# Side-chain swaps in an antibody Fv against a putative ring-cleaving dioxygenase

The surface covered by this antibody Fv was a patchwork of strands and loops on a putative ring-cleaving dioxygenase. It offered a largely hydrophobic patch, an acidic loop, and an adjoining strand bearing a tyrosine and an arginine.

Target sequence: MGKVLVPHFGVHLSAPEFAALKQRLNDQNISYVDEPYIRFKGSDFEQETFFIADPAGNILEIKTMKHPEKLFD

Starting Fv: VH: QVQLKQSGPGLVQPSQSLSITCTVSGFPVILYRIHWVRQSPGKGLEWLGLIKPFGDTDYSPAFISRLSISEDNSKSQVFFKMNSLQADDTAIYFCARNQQGKIRWGADYWGQGTSVTVSS VL: DIVMTQSQKFMSTTVGDRVSITCKASQNVNKYVAWYQQKPGQSPKLLIYSASSRNTGVPDRFTGSGSGTDFTLTISNMQSEDLADYFCQQLYDYGSYTFGGGTKLEIK

All structures and binding outcomes here were predicted in silico, and none was measured. Binder residues carry the prefix HC (heavy chain) or LC (light chain), unprefixed residues belong to the target, and numbering runs sequentially along each chain. Each mutant was built on the best design so far, the incumbent, and compared with it.

## HC L31E/D56M

HC L31 in CDR-H1 rested against the target's V33 and I59, while HC D56 in CDR-H2 formed a salt bridge with R39. With glutamate and methionine in their places, predicted binding was far weaker. No reliable pose emerged. A charge beside hydrophobic residues and the loss of an ion pair were both plausible causes.

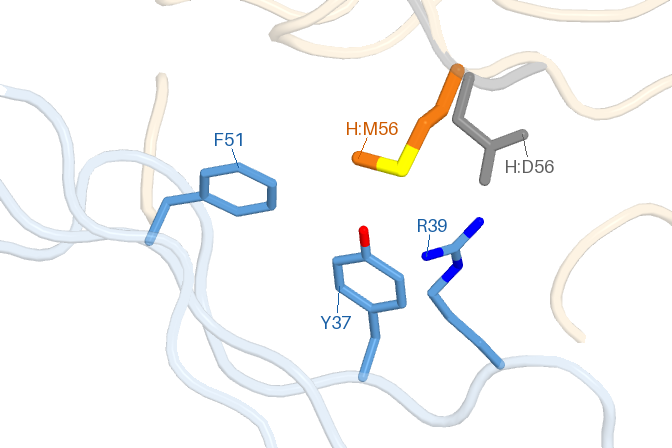
HC D56M overlaid on the earlier pose, with the old side chain gray, the new one orange and target Y37, R39 and F51 blue. Throughout, dashed lines are the polar contacts of just the one model drawn; only those that persist from model to model count as bonds in the text.

## HC I103P

Proline replaced HC I103, a CDR-H3 residue lying against E35 and Y37. The swap was expected to reduce affinity greatly, and the complex could not be modelled with confidence. Proline restricts the backbone and lacks an amide hydrogen, so it may have distorted the loop.

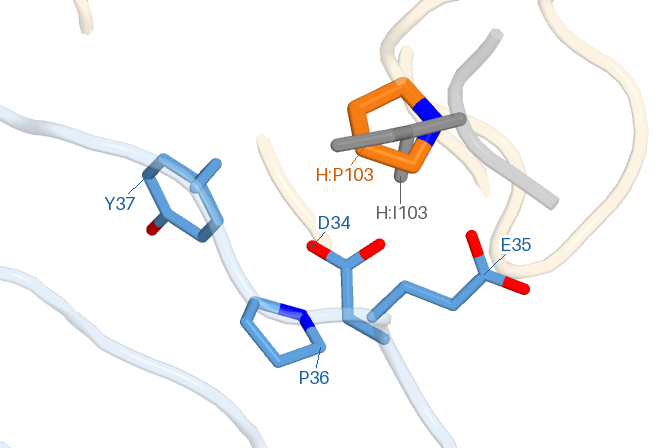
HC I103P beside target D34, E35, P36 and Y37.

## HC K102N

HC K102, the salt-bridge partner of E35, became asparagine. Predicted binding was much weaker, with no dependable pose. A short, neutral amide cannot replace that ion pair, which suggested that a positive charge facing the acidic loop mattered.

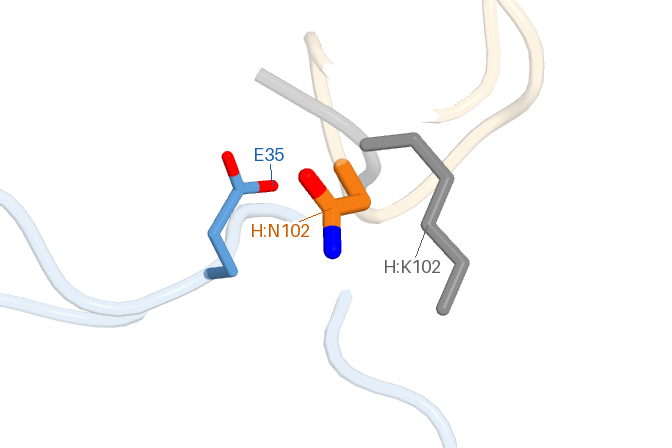
HC K102N with target E35.

## HC I103H

This mutant exchanged HC I103, in contact with E35 and Y37, for histidine. Predicted binding was stronger, and it became the incumbent. The histidine gave up Y37 but stayed against E35 and hydrogen-bonded to the backbone of E35 and P36, while HC K102 also settled against E35. The gain probably came from engaging polar backbone groups that a hydrocarbon side chain could not satisfy.

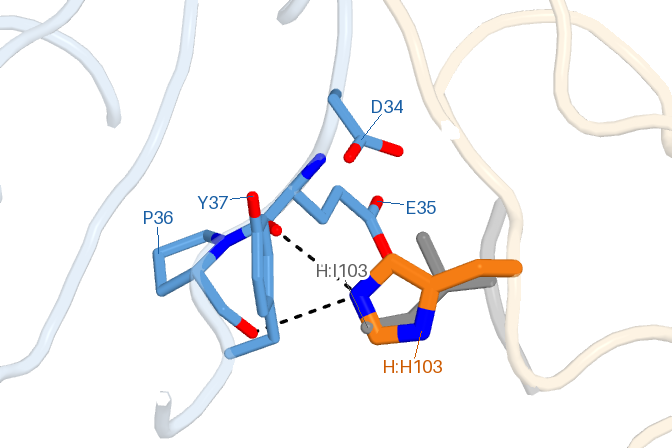
HC I103H near target D34, E35, P36 and Y37.

## HC F54Q/D56W

Glutamine replaced HC F54, which nestled among V6, H8, F51 and I59, and tryptophan replaced HC D56, the partner of R39. Together they were expected to reduce affinity sharply. The pose was uncertain, but either a polar group in the hydrophobic patch or a bulky, uncharged ring beside R39 could have been responsible.

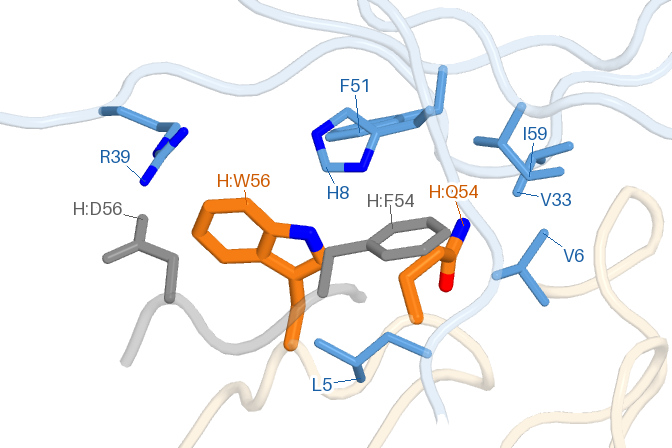
HC F54Q/D56W amid target V6, H8, R39, F51 and I59.

## HC F54I/K102R

HC F54, on the hydrophobic patch, became isoleucine, and HC K102, paired with E35, became arginine. Predicted binding was weaker. The isoleucine retained H8, F51 and I59 but lost V6, and the arginine kept the salt bridge without the close packing. Among other shifts, HC Q100 left V33 and HC K52 came near the like-charged R39. Poorer coverage of the patch was a plausible cost, though neither swap was tested alone.

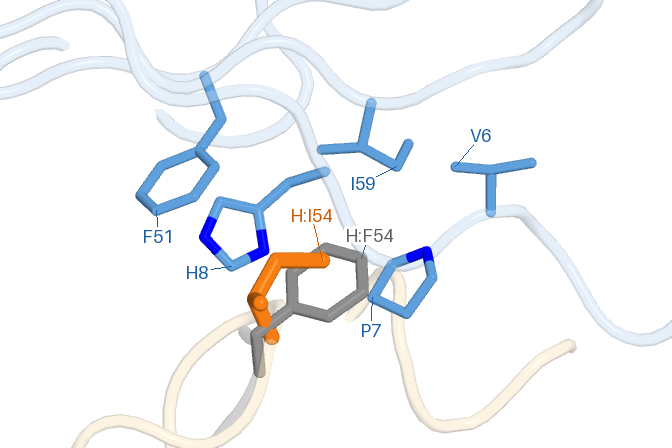
HC F54I with target V6, H8, F51 and I59.

## HC K52Y

Tyrosine was introduced at HC K52, which had leaned on Y37. The swap was expected to enhance affinity and was carried forward alongside HC I103H. The new ring touched both Y37 and R39. HC R33 also gained contact with Y37, and HC D56 lay more snugly against R39, albeit near the like-charged E61. A broader packing surface and the removal of a positive charge near R39 probably both helped.

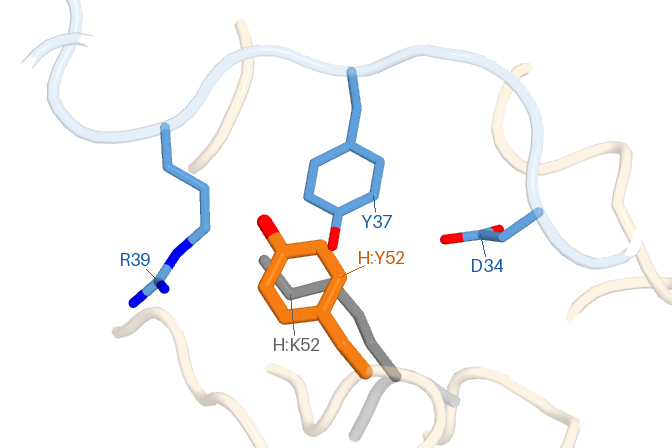
HC K52Y beside target D34, Y37 and R39.

## HC W105D

HC W105, which made no lasting contact with the target, became aspartate. Predicted binding was essentially unchanged, so the incumbent stayed. The aspartate was equally detached, which probably explained why so drastic a swap was tolerated, although HC K102 lost its packing against E35.

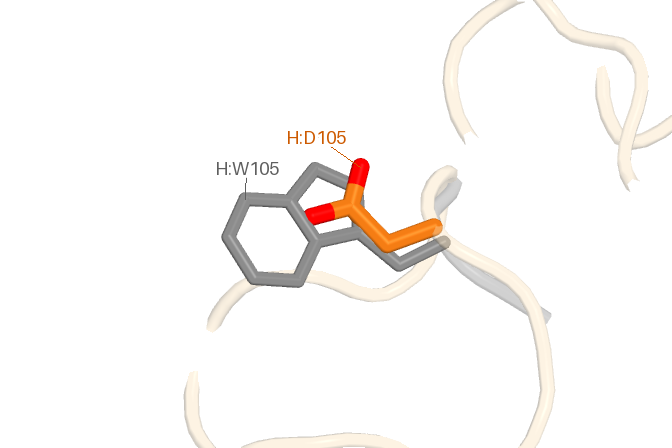
HC W105D, with no target residue close enough to be drawn.

## HC H103I

HC H103, hydrogen-bonded to the backbone of E35 and P36, reverted to isoleucine. The result was weaker predicted binding, and histidine was retained. Contact with Y37 returned, but the hydrogen bonds disappeared, as did the packing of HC Q100 against V33 and HC K102 against E35. This supported the inference that polar contact with the loop backbone was worth more here than hydrophobic contact.

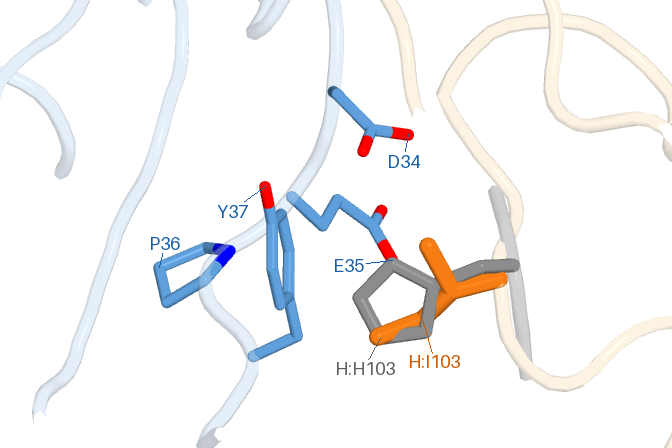
HC H103I near target D34, E35, P36 and Y37.

## HC Q99R/LC Y94D

Arginine replaced HC Q99, which had no persistent target contact, and aspartate replaced LC Y94, a CDR-L3 residue resting on Y37 and I38. Predicted binding was stronger, and both swaps entered the incumbent. LC D94 preserved those contacts and added a hydrogen bond to the backbone of I38, whereas HC R99 remained unengaged. The new bond offered a likely explanation, but an indirect contribution from the arginine could not be excluded.

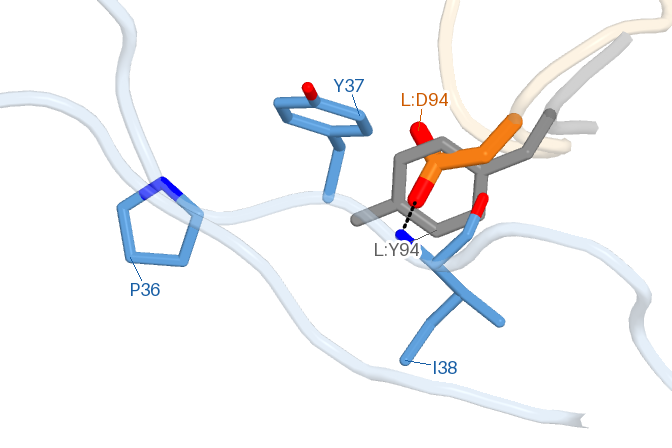
LC Y94D with target P36, Y37 and I38.

## HC L31N/R33S

HC L31, by now touching only I59, became asparagine, and HC R33, which formed a salt bridge with D34 and lay against Y37, became serine. The pair was expected to reduce affinity severely, and no trustworthy pose was found. Serine lacks arginine's reach and charge, and asparagine is a poor partner for I59, so either swap could have been costly.

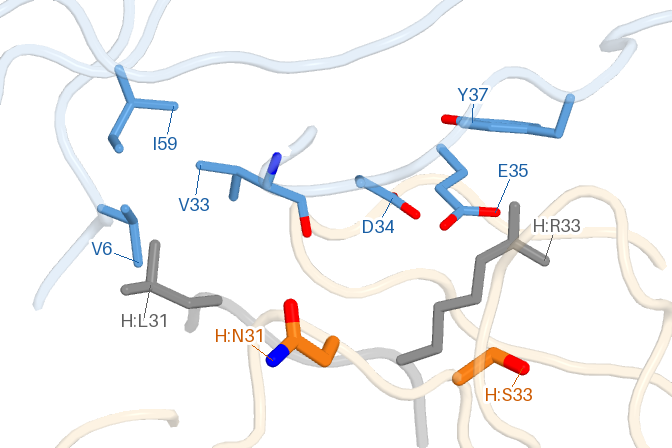
HC L31N/R33S amid target V33, D34, Y37 and I59.

## HC T57Q

HC T57, whose backbone hydrogen-bonded to R39, was swapped for glutamine. Predicted binding stayed about level, and the swap was not kept. The bond survived, presumably because a main-chain contact depends little on the side chain.

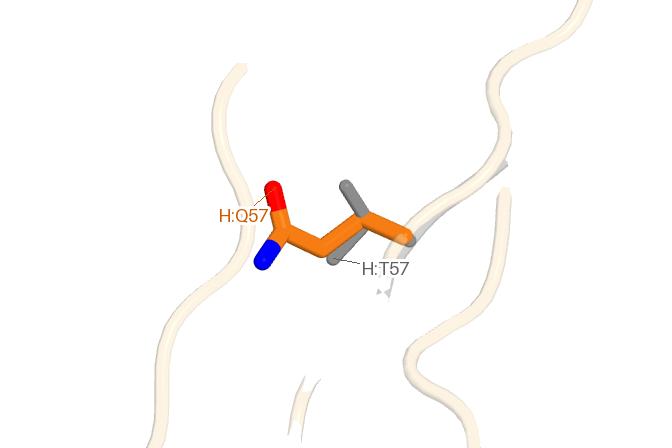
HC T57Q, with no target residue within drawing range.

## HC R33E/F54Y

Glutamate took the place of HC R33, the partner of D34, and tyrosine that of HC F54 on the hydrophobic patch. Predicted binding was far weaker, and the model settled on no convincing pose. The reversed charge probably repelled D34, although the burial of a new hydroxyl may also have contributed.

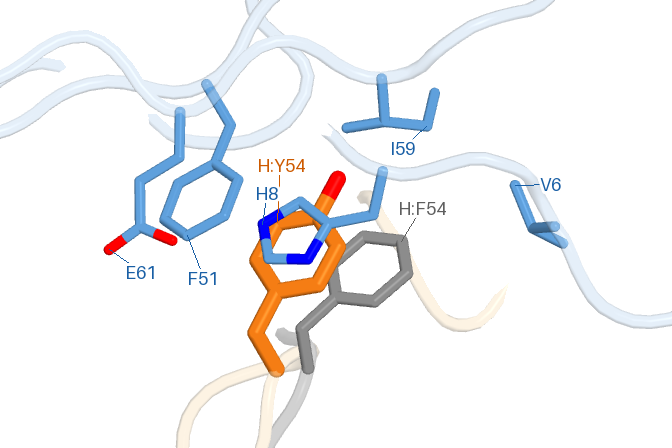
HC F54Y overlaid on the earlier pose, with target V6, H8, F51, I59 and E61.

## HC F54L/D56Q

This mutant put leucine at HC F54, among V6, H8, F51 and I59, and glutamine at HC D56, paired with R39 near E61. A large reduction in affinity was expected, and the new contacts could not be assigned. Leucine preserved hydrophobicity and glutamine removed a charge near E61, but these apparently did not offset losing the aromatic ring, the salt bridge, or both.

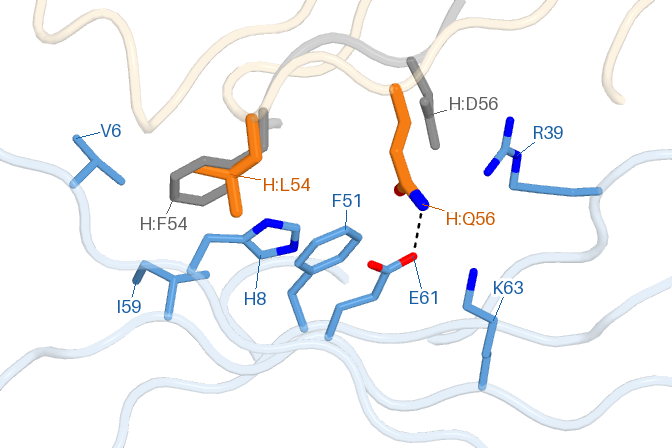
HC F54L/D56Q among target V6, H8, R39, F51, I59 and E61.

## HC P28D

HC P28 in CDR-H1, without a stable target contact, became aspartate. Little change in affinity was expected, and the incumbent stood. The aspartate merely grazed K3 and V6. HC I30 gained contact with V6 and HC P53 with F51, while LC D94 lost its packing against I38. These shifts may have been minor or may have cancelled out.

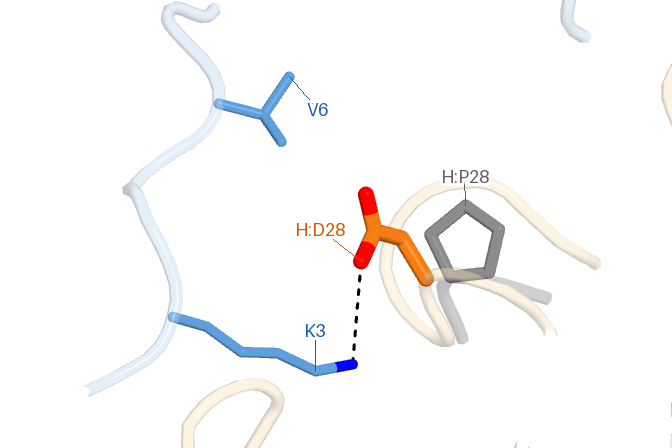
HC P28D near target K3 and V6.

## HC D56Y/G101K

Tyrosine replaced HC D56, the partner of R39, and lysine replaced HC G101, whose backbone hydrogen-bonded to that of V33 and E35. Predicted binding was much weaker. The tyrosine touched Y37, R39 and F40 and hydrogen-bonded to the F40 backbone, but the salt bridge was gone. The lysine lay against V33 without glycine's hydrogen bonds, and HC L31, HC R33 and HC Y52 lost packing against I59, D34 and R39, respectively. A side chain at HC position 101 may have prevented the backbones from meeting, though its effect was not isolated.

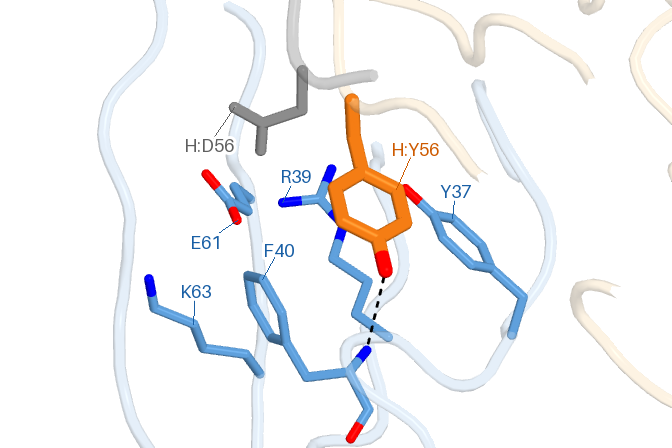
HC D56Y beside target Y37, R39, F40, E61 and K63.

## The final design and the target's preferences

The best design combined HC K52Y/Q99R/I103H with LC Y94D. Its interface was modelled with confidence, and its predicted binding was far stronger than that of the starting Fv.

Final Fv: VH: QVQLKQSGPGLVQPSQSLSITCTVSGFPVILYRIHWVRQSPGKGLEWLGLIYPFGDTDYSPAFISRLSISEDNSKSQVFFKMNSLQADDTAIYFCARNRQGKHRWGADYWGQGTSVTVSS VL: DIVMTQSQKFMSTTVGDRVSITCKASQNVNKYVAWYQQKPGQSPKLLIYSASSRNTGVPDRFTGSGSGTDFTLTISNMQSEDLADYFCQQLYDDGSYTFGGGTKLEIK

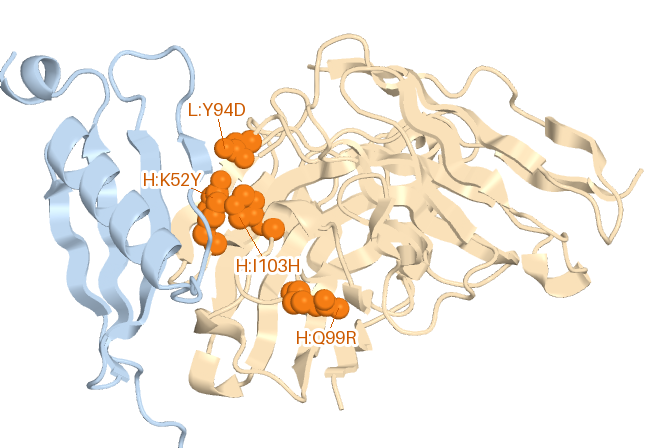
The final complex, with the target pale blue, the binder pale orange and the side chains that differ from the start as orange spheres.

On the hydrophobic patch of V6, H8, F51 and I59, the predictions favored keeping the aromatic HC F54, supported by the nonpolar HC L31. Around it they favored complementary charges: HC R33 for D34, HC K102 for E35 and HC D56 for R39. Of these positions, only HC K102 was changed alone, so the case for the others rested on paired swaps and modelled contacts. The final interface also paired HC D58 with R39 and LC D93 with K41.

Along the acidic loop and the following strand, the predictions favored hydrogen bonds to the target's backbone, supplied by the compact HC G101, the polar ring of HC H103 and, less certainly, LC D94. Against Y37 and R39, the neutral aromatic HC Y52 was preferred to lysine.

The changes to avoid, on this evidence, were removing or reversing the paired charges, placing polar or smaller residues on the hydrophobic patch, and introducing proline at HC position 103 or, probably, bulk at HC position 101. Single swaps of side chains that did not engage the target, at HC P28, HC T57 and HC W105, left predicted binding about the same.